Mutating a minibinder against a 3'-5' exonuclease domain

The target is a 3'-5' exonuclease domain-containing protein from Brassicaceae.

Target sequence: MFLEVDLGIARIKTTIAKYQKQVDEAIQALMSSSMNRNRLIGLDTIQWQTPSGKSKIALLQLSDGSQCLIVRIVYFYRLPQSLFNFLSFPGFTFVGFGIKDAMASLREEHGLVCKNVLEAGHSGSRSSMLYLVKNELRTMPIPPIHYMPATWCPEDDLTDDLVKLAVSNAHTAFRIRDKLIFYP

Starting binder: MERPDNEYLKNISDEELEAVLDLFMDELRKRFPGASEEKLEFEAAIVILYLTEEEFEEKLEEARRRAQ

In silico complex, binder last:
């Protein structure tokens, strides 16, 4: 599924992928984007809680400044090879908030490994987060936190709010680090 | 969803902001026991962005009471 998500400061061409072709085409678009001069991709995940109480990944989001891929994990018996190739490609850096959590889950659940990663929140420094709240995040298009209900399952239709949350989380990570690289 | 005016946050001291951030991190840690501190910190920061000044002050008072 393809749609445009309006974050206010950006309109994000979003692919909600259930099939290999959708993933392949969206990855091609992310790799070829001339607007991504720093070769950064925002990465985040949305998890759901299984009946046994374990968390598992339901959505994987990959975003640059103009586009986002949302991979609906449950629809894939085997994840597309293009996804494995993209995440492991050393020419890109994947940026996220709490990205080591997402990386651990992606590796454990699906064998996905990113070659180059960067923490968007500048881990190891509380003062960096306080600065981000006061000076950067206030103006970012981040929707409020939404909990996945205990009854939500990964096959459920994605609400507009969940799609916006998913896109915004990945896009914001991209934007923070794209800005910081330009203005160190 | 509409974000309230949060310009007041520019004038909140780092100590006050940290106290409220830690309060929300504690609450979120209960809901997401496996999450890293970095993830909890980011999510708590988002909660703060949606507080009115009045709500922030209420949470700050709560955080100070818990610290006693």
């Amino acid at each position: 599924m393809f749609l445009e998500v309006d974050l206010g400061i950006a309109r994000i061409k979003t692919t909600i992928a259930k099939y290999q072709k959708q993933v392949d085409e969206a990855i091609q678009a992310l790799m070829s984007s001339s607007m991504n001069r720093n070769r950064l991709i925002g990465l985040d995940t949305i998890q759901w809680q299984t009946p046994s109480g374990k968390s598992k990944i339901a959505l994987l989001q990959l975003s640059d400044g103009s586009q986002c891929l949302i991979v609906r994990i449950v629809y894939f018996y085997r994840l597309p090879q293009s996804l494995f190739n993209f995440l492991s490609f050393p020419g890109f850096t994947f940026v996220g908030f709490g990205i080591k959590d997402a990386m651990a889950s992606l590796r454990e659940e699906h064998g996905l490994v990113c070659k180059n990663v960067l923490e968007a929140g500048h881990s190891g420094s509380r003062s960096s987060m306080l600065y981000l709240v006061k000076n950067e995040l206030r103006t970012m298009p981040i929707p409020p936190i939404h909990y996945m209900p205990a009854t939500w399952c990964p096959e459920d239709d994605l609400t507009d709010d969940l799609v916006k949350l998913a896109v915004s989380n990945a896009h914001t990570a991209f934007r923070i680090r794209d800005k910081l690289i330009f203005y160190p | 969803m509409e974000r309230p005016d949060n310009e007041y946050l520019k004038n909140i001291s780092d100590e006050e902001l940290e106290a409220v951030l830690d309060l929300f991190m504690d609450e979120l840690r209960k809901r997401f026991p496996g999450a890293s501190e970095e993830k909890l910190e980011f999510e708590a920061a988002i909660v703060i962005l949606y507080l009115t000044e009045e709500e922030f002050e209420e949470k700050l008072e709560e955080a100070r009471r818990r610290a006693q």

All structures here are computed, and every verdict on binding comes from a prediction about the interface, not a measurement.

The first mutant changes binder Arg31, which rests against the target's Tyr147, to Gln. Compared with the parent sequence, meaning the best design so far, it produces tighter predicted binding and is carried forward. Gln31 still meets Tyr147, while binder Leu28 and Phe32 gain contact with target Ile145, and Phe32 with Leu165. The benefit may come from these hydrophobic neighbors settling closer.

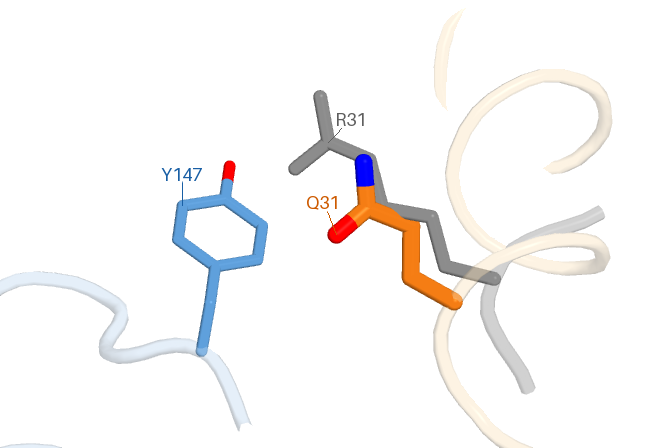
Arg31 to Gln near target Tyr147, with the old binder laid onto the new pose, the old side chain gray, the new one orange and target residues blue. Dashes in these pictures mark polar contacts in a single prediction; the discussion ignores those that don't recur across predictions.

The next mutant combines Ile12 to Tyr, Leu28 to Trp and Lys39 to Glu. The Ile12 backbone hydrogen-bonds to target Lys134, Leu28 touches Ile145 and Tyr147, and Lys39 forms a salt bridge with target Asp44. The binder ends up binding far worse in the prediction, with no reliable placement on the target. Glu39 would probably repel Asp44, though either enlarged side chain could also be responsible.

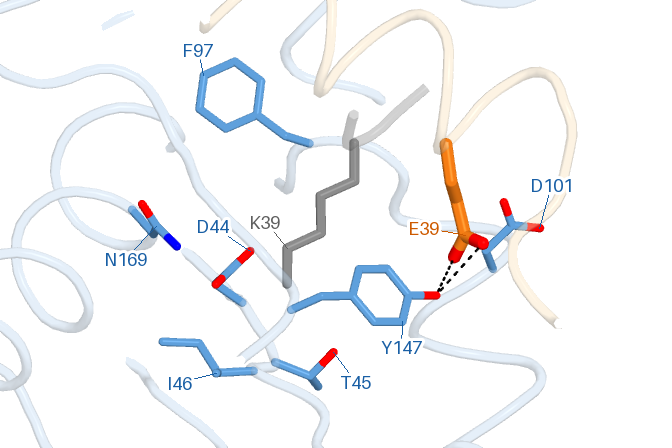
Lys39 to Glu, with target residues including Asp44, Thr45 and Phe97.

Binder Leu9 lies against the target's Arg138. Applied alone, Leu9 to Glu is predicted to be severely detrimental, and the model finds no convincing complex. Although Glu could in principle pair with arginine, this position seems to need a nonpolar side chain, perhaps to cover Arg138's carbon chain or to stabilize the binder's first helix.

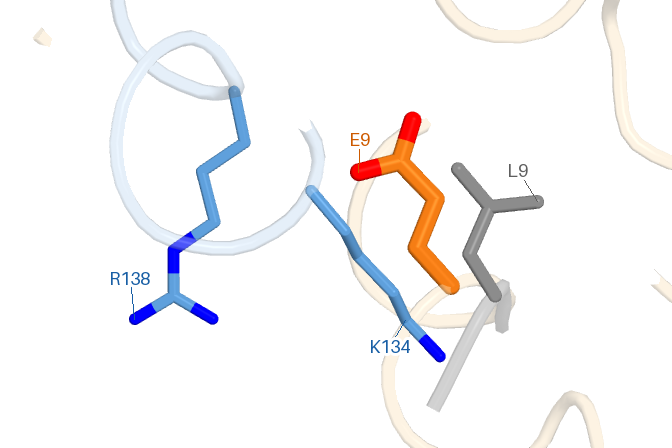
Leu9 to Glu, with target Lys134 and Arg138.

Arg3 to Met is paired with Glu43 to Gln. In the parent sequence, Arg3 hydrogen-bonds to the backbone of target Arg138 and Met140, and Glu43 to Asn169. The pair produces tighter predicted binding and becomes the parent sequence. Met3 now leans on Arg138, and Gln43 on Ile145. Removing a positive charge near Arg138 may help, as may removing a negative one beside nonpolar Ile145, but their effects cannot be separated.

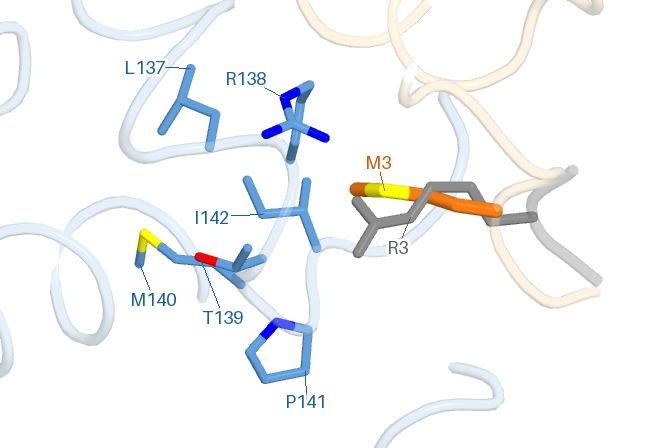
Arg3 to Met, with the target stretch from Leu137 to Ile142.

Binder Leu21 touches target Arg126, and Gln31 touches Tyr147. With Leu21 to Lys and Gln31 to Glu, the binder is expected to bind about as well as before, so the parent sequence stays. Lys21 shifts to target Leu130, and Glu31 remains on Tyr147. Both long side chains can presumably offer their carbon portions while leaving their charges in water.

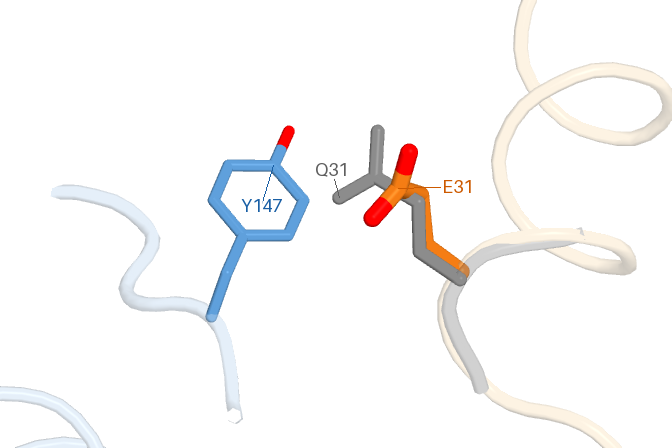
Gln31 to Glu, with target Tyr147.

Binder Asp22 forms a salt bridge with target Arg126. Asp22 to Gly is predicted to be neutral for binding and is not adopted. Gly22 has no consistent contact with the target, so the bridge appears dispensable, as solvent-exposed ion pairs often are.

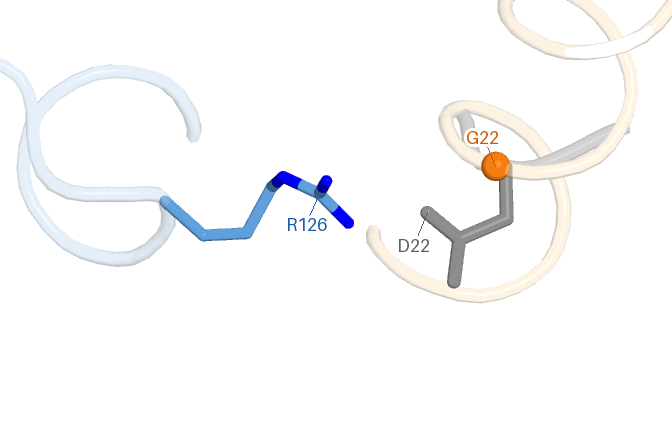
Asp22 to Gly, with target Arg126.

Another mutant takes Lys10 to Leu, Gln31 back to Arg, and Glu41 to Gly. Lys10 sits against the similarly charged target Arg138, Gln31 meets Tyr147, and Glu41 pairs with Arg126 and touches Met129. Together the mutations produce tighter predicted binding, and all three enter the parent sequence. Leu10 keeps the Arg138 contact without the repulsion, and Arg31 stays on Tyr147. Gly41 only grazes Met129, which binder Leu21 now reaches. Charge relief is a plausible reason, although no mutation is isolated.

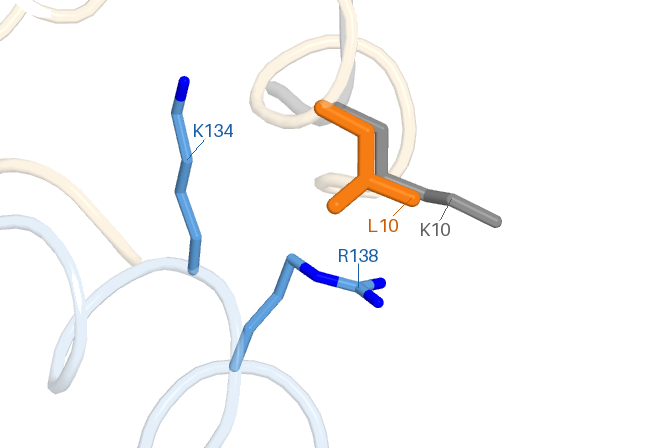
Lys10 to Leu, with target Lys134 and Arg138.

Next come Asn6 to Trp, Leu28 to Gln and Phe42 to Tyr. Asn6 touches target Arg138, Leu28 touches Ile145 and Tyr147, and Phe42 sits among Phe97, Asn169 and Thr172. The modelled binder ends up binding much worse. Trp6 stays on Arg138, Gln28 hydrogen-bonds to Tyr147 but leaves Ile145, and Tyr42 adds a hydrogen bond to Asn169. These bonds may not repay the cost of burying polar groups, and binder Leu9 also loses Arg138.

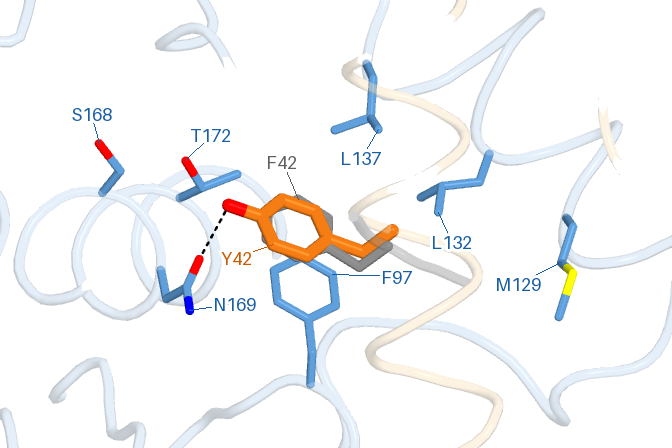
Phe42 to Tyr, with target residues including Phe97, Asn169 and Thr172.

Leu9 to Asn, Asp22 to Glu and Tyr50 to His are tested together. Leu9 touches target Arg138, Asp22 pairs with Arg126, and Tyr50 hydrogen-bonds to the Ile142 backbone while lying on Pro143 and Pro144. The combination is predicted to be strongly detrimental. Asn9 loses steady contact, Glu22 keeps the salt bridge, and His50 touches Ile142 and Ile145 but gives up the hydrogen bond and the prolines. A polar residue at position 9 is again suspect, though the shorter reach of His50 may contribute.

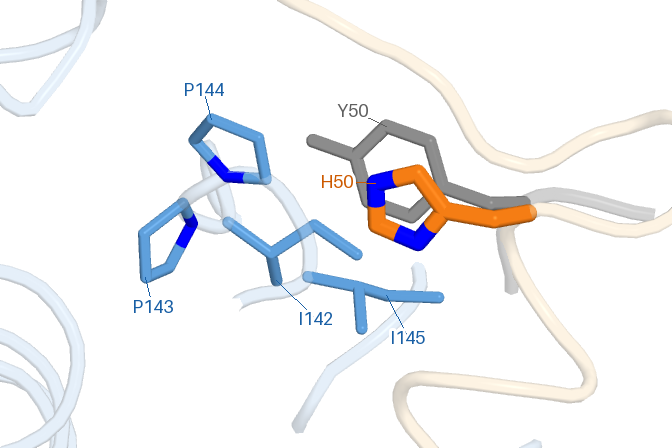
Tyr50 to His, with target Ile142, Pro143, Pro144 and Ile145.

Ile12 to Asp and Asp22 to Tyr alter the residues that bond to target Lys134 and Arg126, respectively. Against the parent sequence, they produce looser predicted binding. Tyr22 lies on Arg126 and Met129, while Asp12 drifts from the target and binder Leu9 leaves Arg138. Since Ile12 bonds through its backbone, its side chain may serve to hold that loop in position.

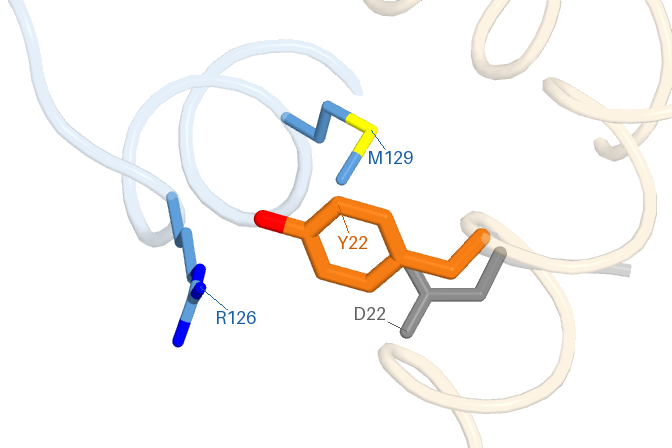
Asp22 to Tyr, with target Arg126 and Met129.

Binder Phe32 contacts target Ile145, Tyr147 and Leu165, and Pro33 contacts target Gln49 and Met148. With Phe32 to Ile and Pro33 to Lys, the binder is computed to bind far worse. Ile32 reaches only Met148, Lys33 finds no lasting partner, and binder Gly34 loses its backbone bond to target Ser55. The loop probably depends on the aromatic ring, the proline's rigidity, or both.

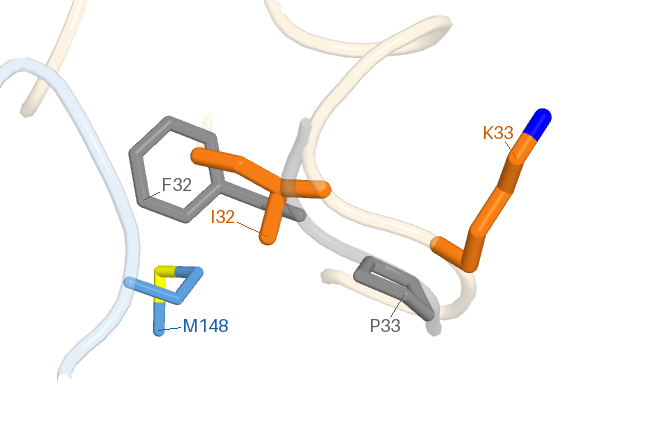
Phe32 to Ile and Pro33 to Lys near target Met148, with the old binder laid onto the new pose.

Binder Glu38 touches target Gly98, Glu119 and Gly124, close to the negative Asp101. Glu38 to Met is predicted to be neutral, leaving the parent sequence in place. Met38 avoids the repulsion and adds contact with Phe97, Gly121 and Met129. The contacts do not explain why this brings no gain.

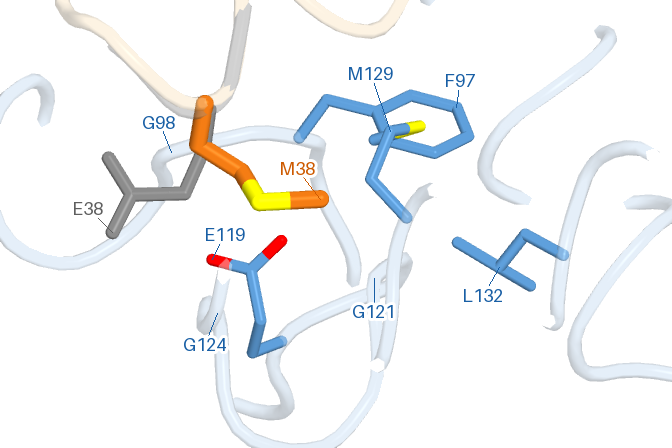
Glu38 to Met, with target residues including Phe97, Gly98, Gly124 and Met129.

The following mutant carries Gly34 to Asp, Ile46 to Val and Leu49 to Tyr. The Gly34 backbone bonds to target Gln47 and Ser55, Ile46 touches Ile142, Pro144 and Ile145, and Leu49 touches Leu137 and Arg138. The set produces much looser predicted binding. Asp34 bonds only to Ser55, Val46 keeps the same partners, and Tyr49 trades Arg138 for a backbone bond to Met140. Binder Asn6 and Leu9 also leave Arg138, suggesting that the larger ring disturbs this region, though the other mutations may share the blame.

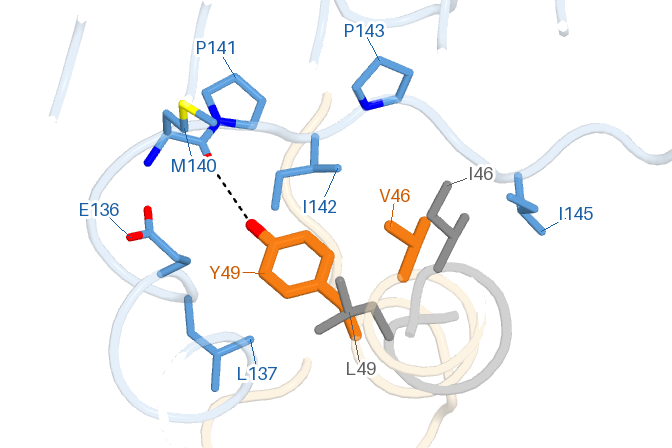
Ile46 to Val and Leu49 to Tyr, with target residues including Leu137, Met140, Ile142 and Ile145.

Binder Leu21 now rests on target Met129, while Asp22 pairs with Arg126. Leu21 to Phe together with Asp22 to Glu is predicted to be detrimental. Phe21 spreads over Arg126, Met129 and Leu130, and Glu22 retains the bridge, but binder Leu17 loses Val133 and Leu28 loses Ile145. A bulky ring may lift the helix where the flexible Lys21 did not, although Glu22 cannot be excluded.

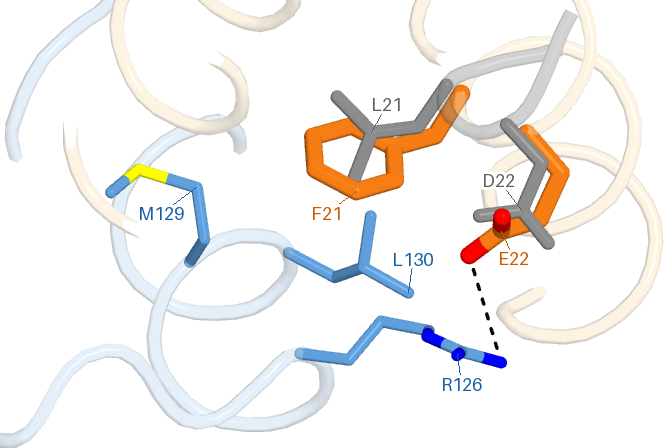
Leu21 to Phe and Asp22 to Glu, with target Arg126, Met129 and Leu130.

Binder Glu18 forms a salt bridge with target Arg126 and touches Leu130. Glu18 to Val produces predicted binding equivalent to the parent sequence's and is not kept. Val18 still touches both residues, so nonpolar contact seems an adequate substitute for the charge pair.

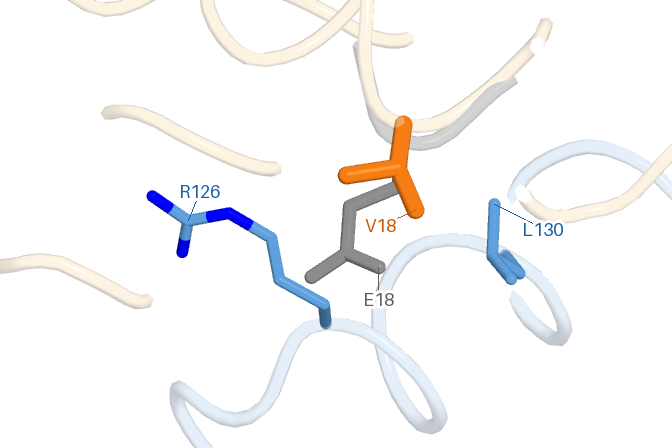
Glu18 to Val, with target Arg126 and Leu130.

As for Phe42 to Trp, which enlarges the ring lying among target Phe97, Asn169 and Thr172, the modelled binder ends up binding about as well as before. The parent sequence stays. Trp42 keeps Phe97 and exchanges the other partners for Gly121, Met129, Leu132 and Leu137. The site evidently has room, so size alone is unlikely to explain the result for the mutant containing Tyr42.

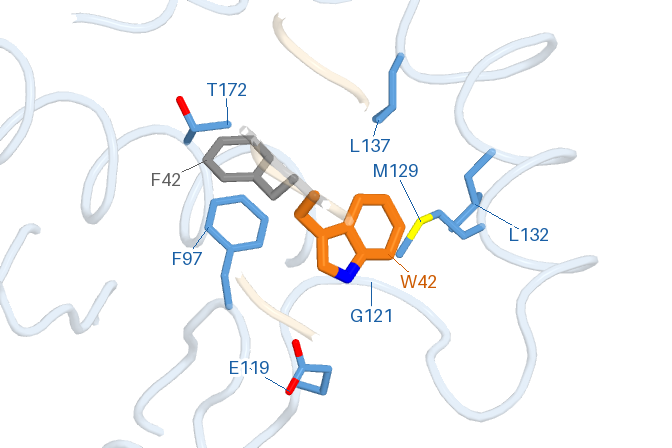
Phe42 to Trp, with target residues including Phe97, Met129, Leu132 and Leu137.

Glu38 to Asn removes the charge that sits near target Asp101 and Glu119. It is predicted to be neutral for binding and is not carried forward. Asn38 touches just Gly98 and Gly124. With Glu, Met and Asn performing alike, this position appears to tolerate varied chemistry.

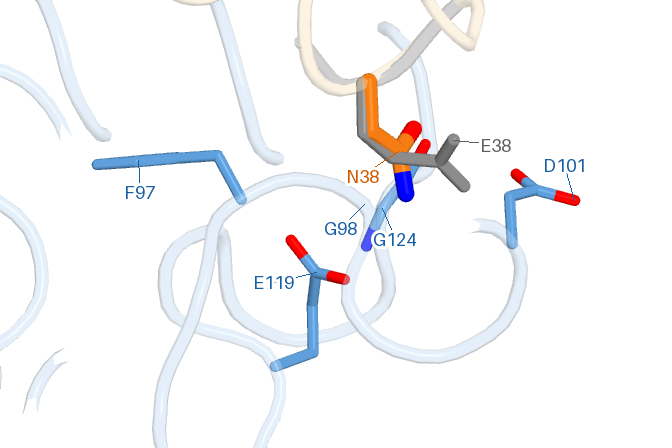
Glu38 to Asn, with target Phe97, Gly98, Asp101, Glu119 and Gly124.

The best design overall carries Arg3 to Met, Lys10 to Leu, Glu41 to Gly and Glu43 to Gln, with position 31 back at Arg. It is predicted to bind far better than the starting binder, and its interface is modelled with confidence.

Final binder: MEMPDNEYLLNISDEELEAVLDLFMDELRKRFPGASEEKLGFQAAIVILYLTEEEFEEKLEEARRRAQ

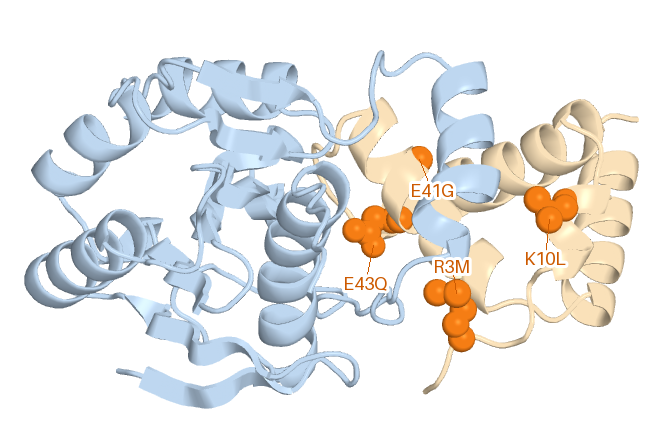
The final complex, with the target pale blue, the binder pale orange and the side chains that differ from the start as orange spheres.

The predictions favor nonpolar side chains around the target's Arg138, supplied by binder Leu9, Leu10 and Leu49, with Met3 nearby. Leu9 has the clearest support, because a single mutation isolates it. They also favor covering the target loop from Ile142 to Met148 with binder Leu28, Phe32, Pro33, Ile46 and Tyr50, and keeping a neutral Gln43 nearby. An aromatic ring at position 42, either Phe or Trp, suits target Phe97. The favored designs retain Ile12 and Gly34 with their backbone hydrogen bonds, and a positive Lys39 facing target Asp44. Most of these preferences rest on combined mutations and are less certain.

The predictions are more permissive at binder positions 18, 22 and 38, and no single salt bridge to target Arg126 appears essential. They weigh against polar residues at position 9 and, more tentatively, against positive charge beside Arg138, an acid facing Asp44, bulky rings at positions 21, 28 and 49, and trading established hydrophobic contacts for new hydrogen bonds.